Designing a minibinder against a nicotinamidase-related amidase

The binder covers a largely hydrophobic surface of strands, flanking helices and loops on a nicotinamidase-related amidase from an unclassified Bradyrhizobium. It is a 94-residue minibinder whose two strands pair with the target's backbone while its first helix lies alongside. All structures and binding outcomes here come from computation, and none has been measured.

Target sequence: MVEKALPNSFAGTDLQARLAATGCKNIVLAGFMTHMCISSTARAALDLGLRTTIAADACATRDLPDGRGGTLDARTIHEVALAELSDRFAIIARSDALI

Starting binder: QYILILNDKPHHFFFIMPFDDDDDEESESNRKALKVILKFFRKLAKKFAKKGEDSFSASDFEEALDEEILKELLEVGDDEVYKLIIDMYLAILQ

Structure prediction before any mutation:
Amino acid sequence: MVEKALPNSFAGTDLQARLAATGCKNIVLAGFMTHMCISSTARAALDLGLRTTIAADACATRDLPDGRGGTLDARTIHEVALAELSDRFAIIARSDALI
Amino acid sequence: QYILILNDKPHHFFFIMPFDDDDDEESESNRKALKVILKFFRKLAKKFAKKGEDSFSASDFEEALDEEILKELLEVGDDEVYKLIIDMYLAILQ
């Protein structure tokens, strides 16, 4: 178990050393929140030479304000976050494709 | 070799699974464990998304840990997967 205080799971933690000890360069991410910790960690993982896959249906996020008094719903935030990551940082897959 | 990541907020956690492409017995065991972990996280994700918030209750976690998940956990029989689920539950109860 790794505890963190920042969205990037590598920042201020021993996560890089733990992953290095496994000898693996491929990782699967799942969890919460898609736009925050998943995104930040996936972006950092590329810089560390890791190949990242995100299990899209095993992640979720929350509503965010649209900056105009309204709301962007969680589904929209989730889909946009994954679309951005798919362009360079991670493979986006359904959990069924990974098993 | 599953890594649970806990944030300062107990509902902001995620899972990292390192893997390789080998077809040996250890890799097959890891794929079985990954299958049940991903099924469980998919159930959690549905409850999280319905809330539209950055939290879900202990009862939401308990509902996701349903008969299907429990049966598959027993079939896998991996104590580290059990520990991962217990650690998540304890973090939510804080």
């Amino acid at each position: 178990m790794v505890e963190k205080a920042l969205p990037n799971s590598f920042a201020g933690t021993d996560l890089q050393a733990r992953l290095a000890a496994t000898g693996c360069k491929n990782i699967v991410l799942a969890g919460f929140m898609t736009h925050m910790c998943i995104s930040s960690t996936a972006r950092a993982a590329l810089d560390l030479g890791l190949r990242t896959t995100i299990a899209a249906d095993a992640c979720a996020t929350r509503d965010l304000p649209d900056g105009r008094g309204g709301t962007l719903d969680a589904r929209t935030i989730h889909e946009v976050a994954l679309a951005e990551l798919s362009d360079r940082f991670a493979i986006i897959a359904r959990s069924d494709a990974l098993i | 070799q599953y890594i649970l990541i806990l944030n300062d907020k107990p509902h902001h956690f995620f899972f990292i699974m390192p893997f390789d492409d080998d077809d040996d017995e250890e890799s097959e065991s890891n794929r079985k464990a990954l299958k049940v972990i991903l099924k469980f996280f998919r159930k959690l994700a549905k409850k999280f998304a319905k809330k539209g918030e950055d939290s879900f209750s202990a009862s939401d976690f308990e509902e996701a840990l349903d008969e299907e998940i429990l049966k598959e956990l027993l079939e896998v029989g991996d104590d580290e997967v059990y520990k991962l689920i217990i650690d998540m539950y304890l973090a939510i109860l804080q």

Each round makes substitutions in the incumbent, the best binder so far, and is judged against it. Substitutions carry forward only when the variant becomes the incumbent.

Round 1. F14V shrinks a second-strand residue that contacts target K4, S9, G31, C37, I38 and T41. Predicted affinity rises, and the variant becomes the incumbent. Valine keeps only the contact with target I38, so the ring may have been crowded; valine's preference for strands could also help.

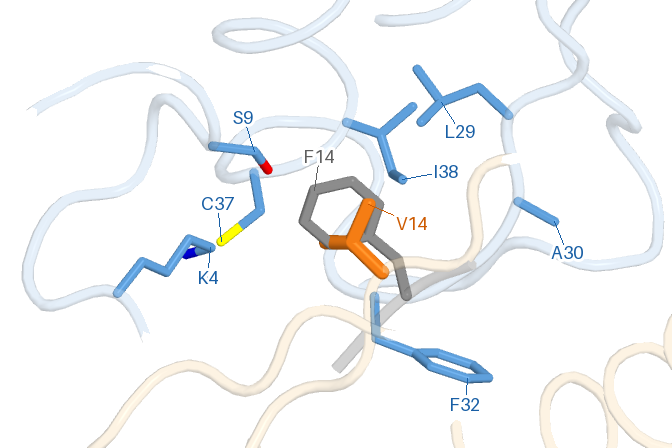
F14V near target K4, C37 and I38, with the old side chain gray, the new one orange and target residues blue. Throughout, dashed lines are the polar contacts of just the one model drawn; the text follows the consensus of the predictions, so the two can differ.

Round 2. L6P+F41Q changes a first-strand leucine that touches target M1 and pairs with V2 and K4, and a first-helix ring lying on target A30, G31, F32 and A58. The pair is predicted to be tolerated, without gain. Proline, lacking an amide hydrogen, loses the backbone bonds but touches target K4. Glutamine retains target F32 and A58 and hydrogen-bonds to the latter's backbone, perhaps compensating.

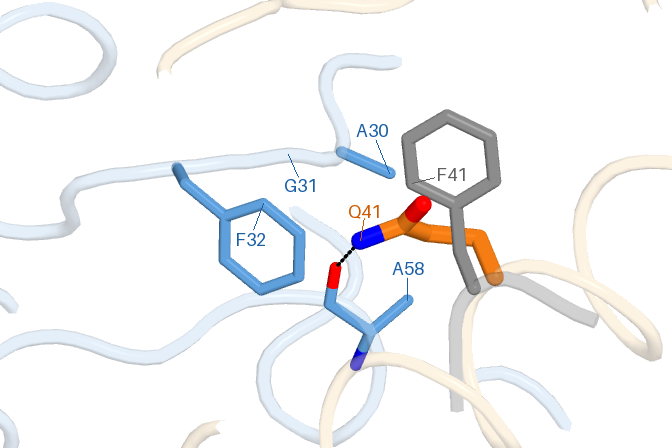
F41Q beside target A30, G31, F32 and A58.

Round 3. L4V+F13Y alters both strands, where the backbone bonds to target V2 and F32 respectively. The variant is predicted to bind worse. The binder shifts, with valine now pairing with target V28 and A30 and tyrosine meeting M1. Disturbed strand pairing is a plausible cause.

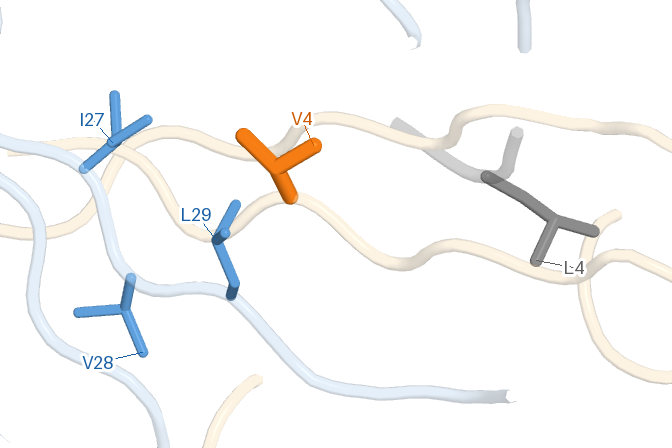
L4V near target I27, V28 and L29, with the old binder laid onto the new pose.

Round 4. E53L replaces a loop glutamate that only grazes target R62. Computed binding is essentially unchanged. Leucine finds no lasting partner, suggesting that this position contributes little.

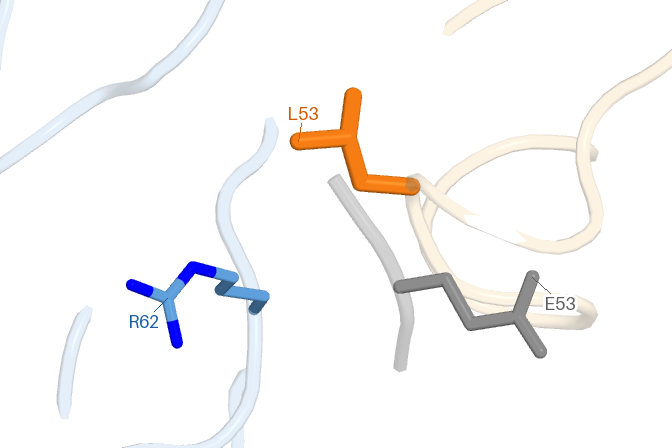
E53L and target R62.

Round 5. F41Y+F56A changes the helix ring on target A30, G31, F32 and A58, and a loop ring also touching F32. The combination is predicted to be severely damaging. Tyrosine keeps the same neighbors, while alanine loses contact. Burying a hydroxyl or uncovering target F32 could each be costly.

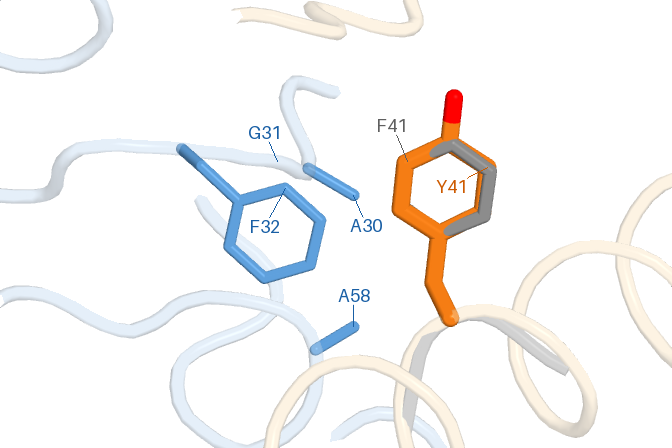
F41Y against target A30, G31, F32 and A58.

Round 6. F19Y adds a hydroxyl to a second-strand residue that bonds to target N26 and rests against N26, I27 and V28. Predicted affinity holds steady. The contacts persist, so either ring appears to serve.

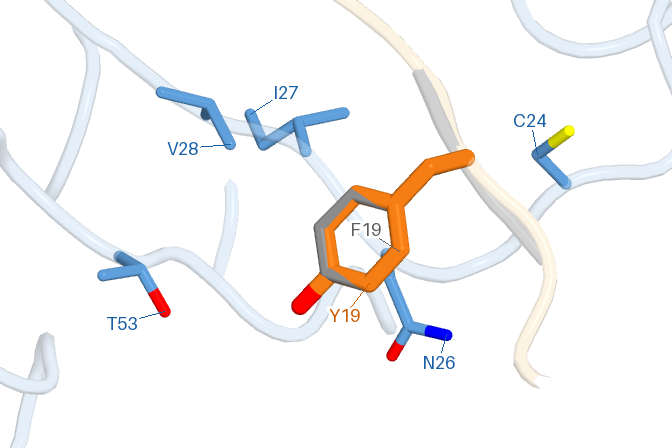
F19Y beside target N26, I27 and V28.

Round 7. K35R exchanges a first-helix lysine lying against target I99. The substitution is computed to be neutral. Arginine touches the same residue, probably offering a similar stretch of hydrocarbon.

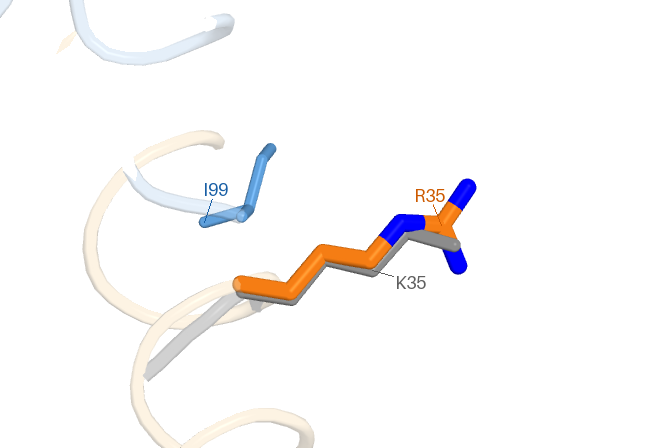
K35R next to target I99.

Round 8. R42S removes a first-helix arginine that forms salt bridges with target D57 and D96 and a hydrogen bond with S95. It is predicted to be tolerated, though no better. Serine bonds to the backbone of target D57 instead. The salt bridges may barely repay the cost of taking their charges out of water.

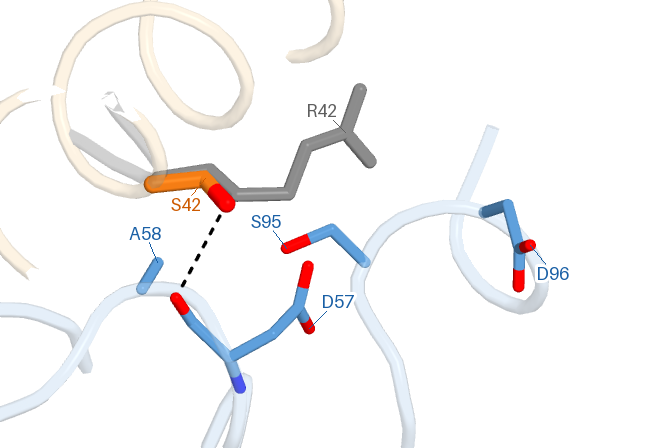
R42S among target D57, S95 and D96.

Round 9. F48M+A49M changes neighbors in the first helix: the phenylalanine contacts target F32, M33, A60, T61 and R62, while the alanine scarcely reaches A60. Computed binding goes up, giving a new incumbent. Binder M48 retains target F32, A60 and T61, and binder M49 extends to target A60, A74, R75 and H78. Covering this extra patch may explain the gain, although neither substitution is tested alone.

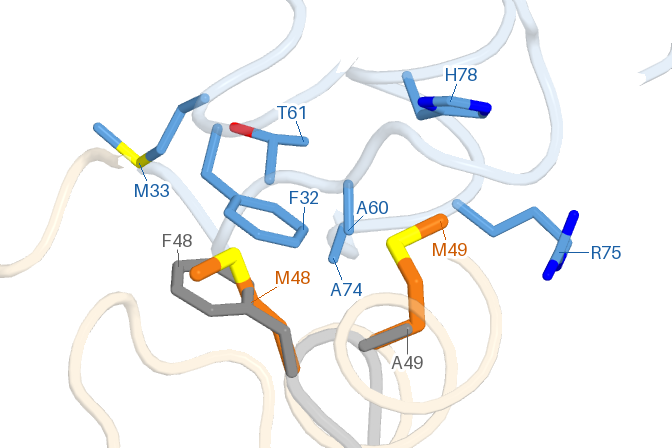
F48M+A49M with target F32, A60, T61, A74, R75 and H78.

Round 10. P18A replaces a second-strand proline nestled against target L19, T22 and C24. Predicted affinity stays about level. Alanine touches only target C24, implying that the other contacts are dispensable.

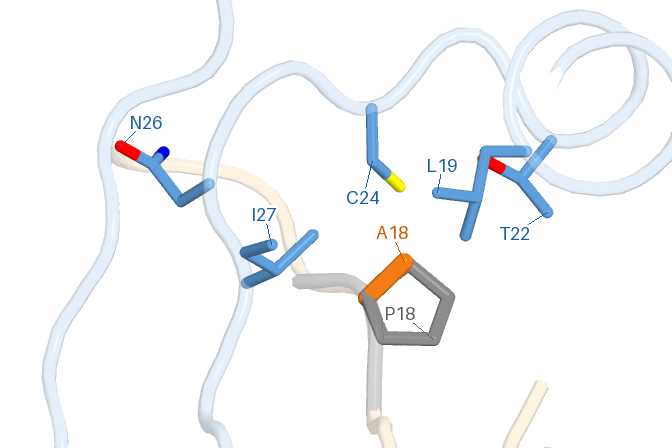
P18A near target L19, T22 and C24.

Round 11. D8K+F19Y+R42K changes a loop aspartate skimming target K4, the ring on target N26, I27 and V28, and the arginine bridging target D57 and D96. Together they are computed to be neutral. Binder K8 only brushes target E3 and K4, tyrosine preserves the ring's contacts, and binder K42 keeps the bridge to target D57. Little of consequence seems gained or lost.

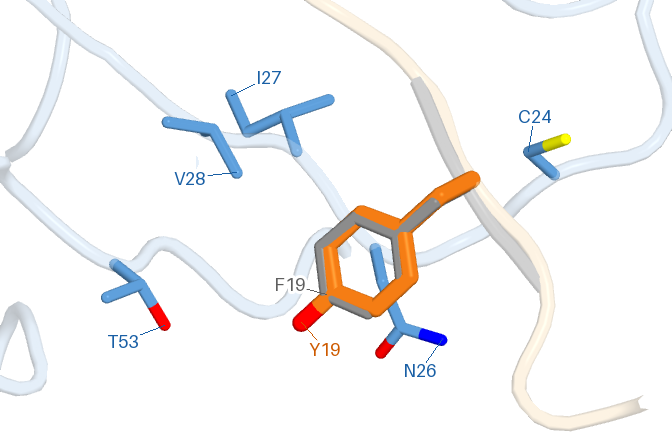
F19Y with target C24, N26, I27 and V28.

Round 12. L44K puts a charge in place of a first-helix leucine resting on target F32. Predicted affinity falls sharply. Lysine still reaches that ring, but binder F13 and F56 lose contact with it. The charge probably disrupts a shared hydrophobic cluster.

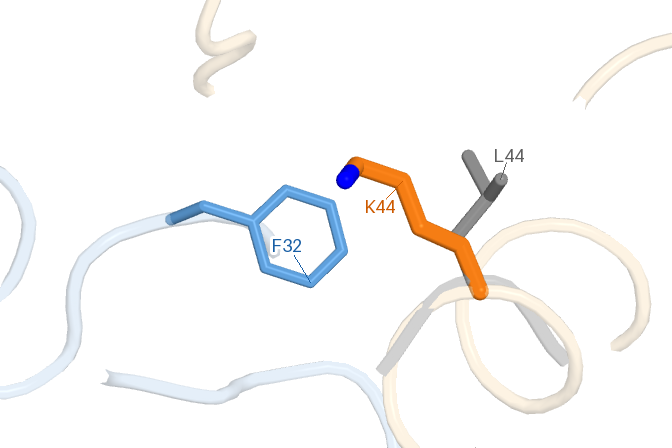
L44K beside target F32.

Round 13. D54E lengthens a loop residue that touches target M33 and forms a salt bridge with target R62. Computed binding hardly moves. Glutamate makes the same interactions, so the loop apparently accommodates either acid.

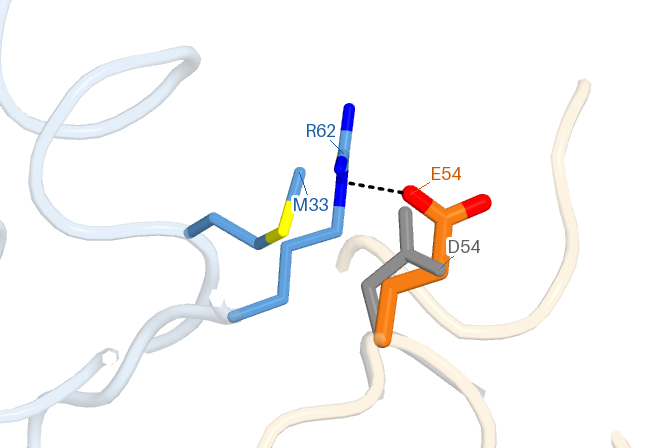
D54E with target M33 and R62.

Round 14. D8K+D23L+D54E replaces three loop aspartates: the first grazes target K4, the second has no stable partner, and the third engages target M33 and R62. The set is predicted to be advantageous and enters the incumbent. Lysine forms a salt bridge with target E3, leucine settles on target V28 and L98, and glutamate preserves the existing contacts. Since D54E alone and the earlier set containing D8K are neutral, the leucine's hydrophobic contact is an attractive explanation, but it is not isolated.

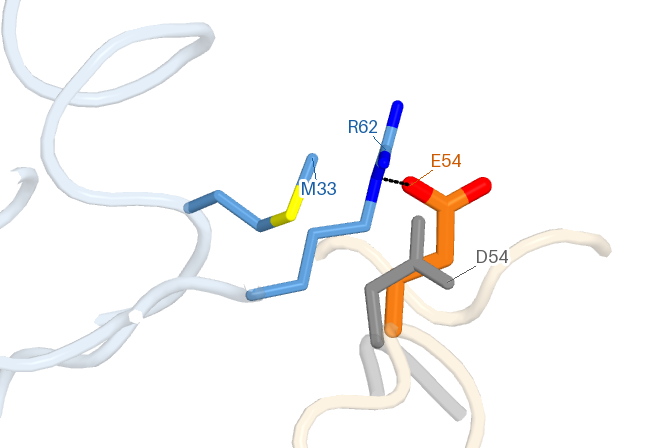
D54E alongside target M33 and R62.

Round 15. N7V replaces a first-strand asparagine that touches and hydrogen-bonds to target K4. The variant is predicted to bind far worse. It adopts a different pose, with valine just brushing target T22. The asparagine's polar contact may help hold the strand in place.

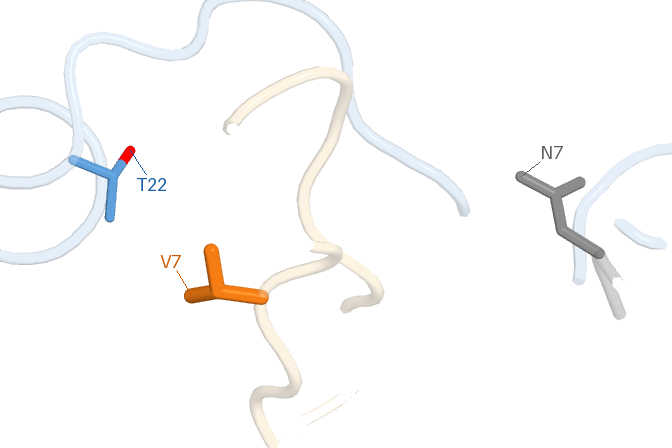
N7V near target T22, with the old binder laid onto the new pose.

Round 16. L38Y enlarges a first-helix leucine seated among target A55, S95 and L98. This is computed to be unfavorable. Tyrosine contacts target S95 and I99, and binder L23 loses target V28 and L98. The ring seems to fit poorly, disturbing nearby packing as well.

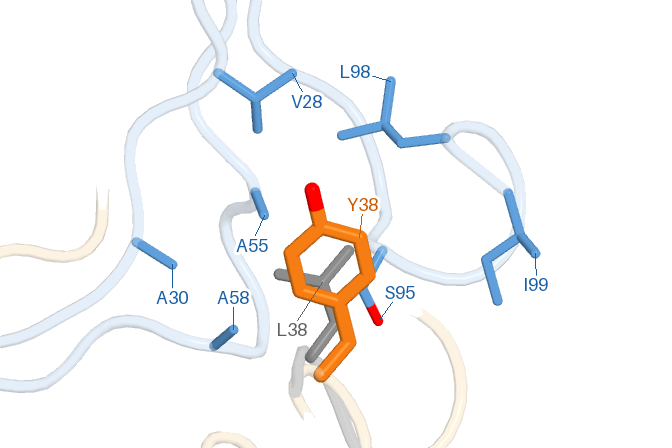
L38Y among target V28, A55, S95, L98 and I99.

Round 17. L4V+L38I+M48A alters the strand residue paired with target V2, the leucine on target A55, S95 and L98, and the methionine on target F32, A60 and T61. Computed binding goes down. Valine keeps its pairing and touches target M1, isoleucine trades target A55 and L98 for I99, and alanine retains only target F32. Looser helix packing is a likely cause, though the effects cannot be separated.

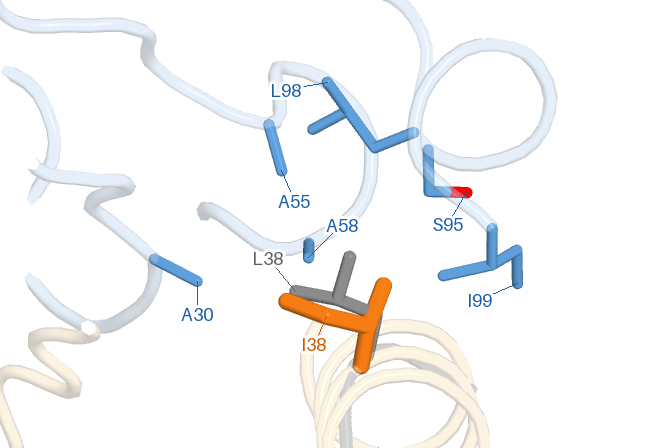
L38I near target A55, S95, L98 and I99.

Round 18. F41Y+M48Y+E54D changes the ring on target A30, G31, F32 and A58, the methionine on target F32, A60 and T61, and the acid bridging target R62. Predicted affinity falls steeply. Both tyrosines keep the old contacts, but the salt bridges to target R62 and E3 disappear, as does binder N7's hydrogen bond to target K4. F41Y features in both this loss and round 5, making it suspect. Because polar glutamine is tolerated in round 2, added bulk is a likelier problem than polarity alone.

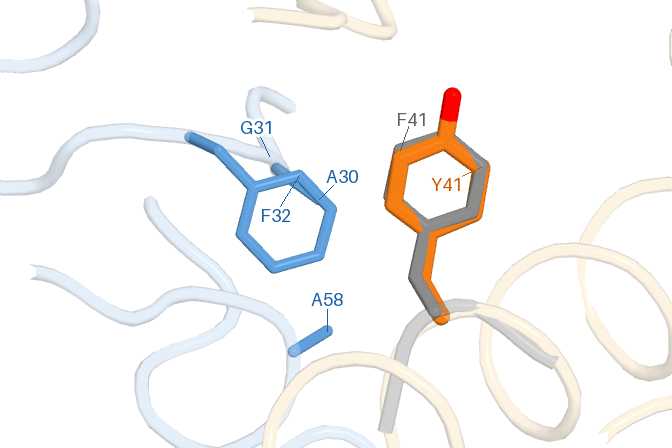
F41Y facing target A30, G31, F32 and A58.

Round 19. K35Y+M48L+D87V replaces the lysine on target I99, the methionine on target F32, A60 and T61, and a fourth-helix aspartate on target M1. The set is predicted to be damaging. Tyrosine keeps target I99, leucine loses target T61, and valine scarcely reaches target M1. Binder N7 again loses its hydrogen bond. These small losses may add up, but the contacts identify no single cause.

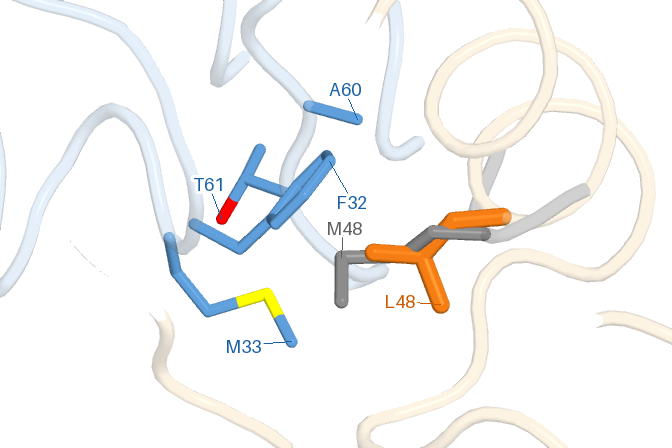
M48L with target F32, M33, A60 and T61.

The best design is the incumbent from round 14, carrying D8K+F14V+D23L+F48M+A49M+D54E. It is predicted to bind far better than the starting binder, and its interface is modelled with confidence.

Final binder: QYILILNKKPHHFVFIMPFDDDLDEESESNRKALKVILKFFRKLAKKMMKKGEESFSASDFEEALDEEILKELLEVGDDEVYKLIIDMYLAILQ

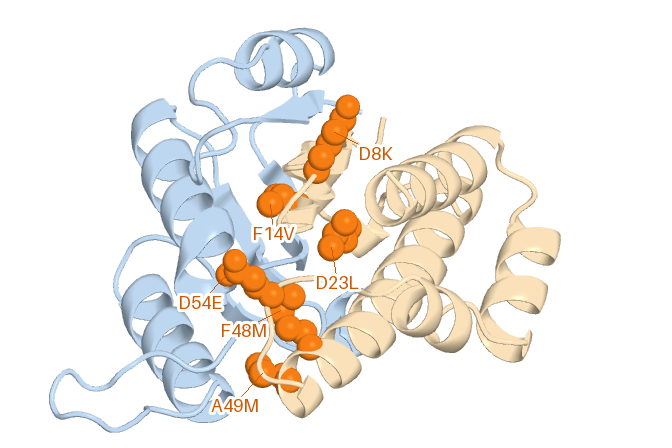
The final complex, with the target pale blue, the binder pale orange and side chains that differ from the start as orange spheres.

The predictions favor a binder anchored by two strands, one pairing with target V2 and K4 and the other with target N26, V28, A30 and F32. On those strands, they favor asparagine at binder position 7 and a compact valine at 14. Target F32 is best surrounded by nonpolar side chains, supplied by binder F13, F41, L44, M48 and F56. The best design also extends M49 toward target A74, R75 and H78, sets L23 and L38 against target L98, and places K8 and E54 opposite target E3 and R62.

Binder positions 18, 19, 35, 42, 53 and 54 each tolerate a single substitution without predicted benefit. The predictions argue against lysine at binder position 44, valine at 7 and tyrosine at 38. On the weaker evidence of combined substitutions, they also discourage valine at 4, tyrosine at 41, and trimming 48 or 56 to alanine.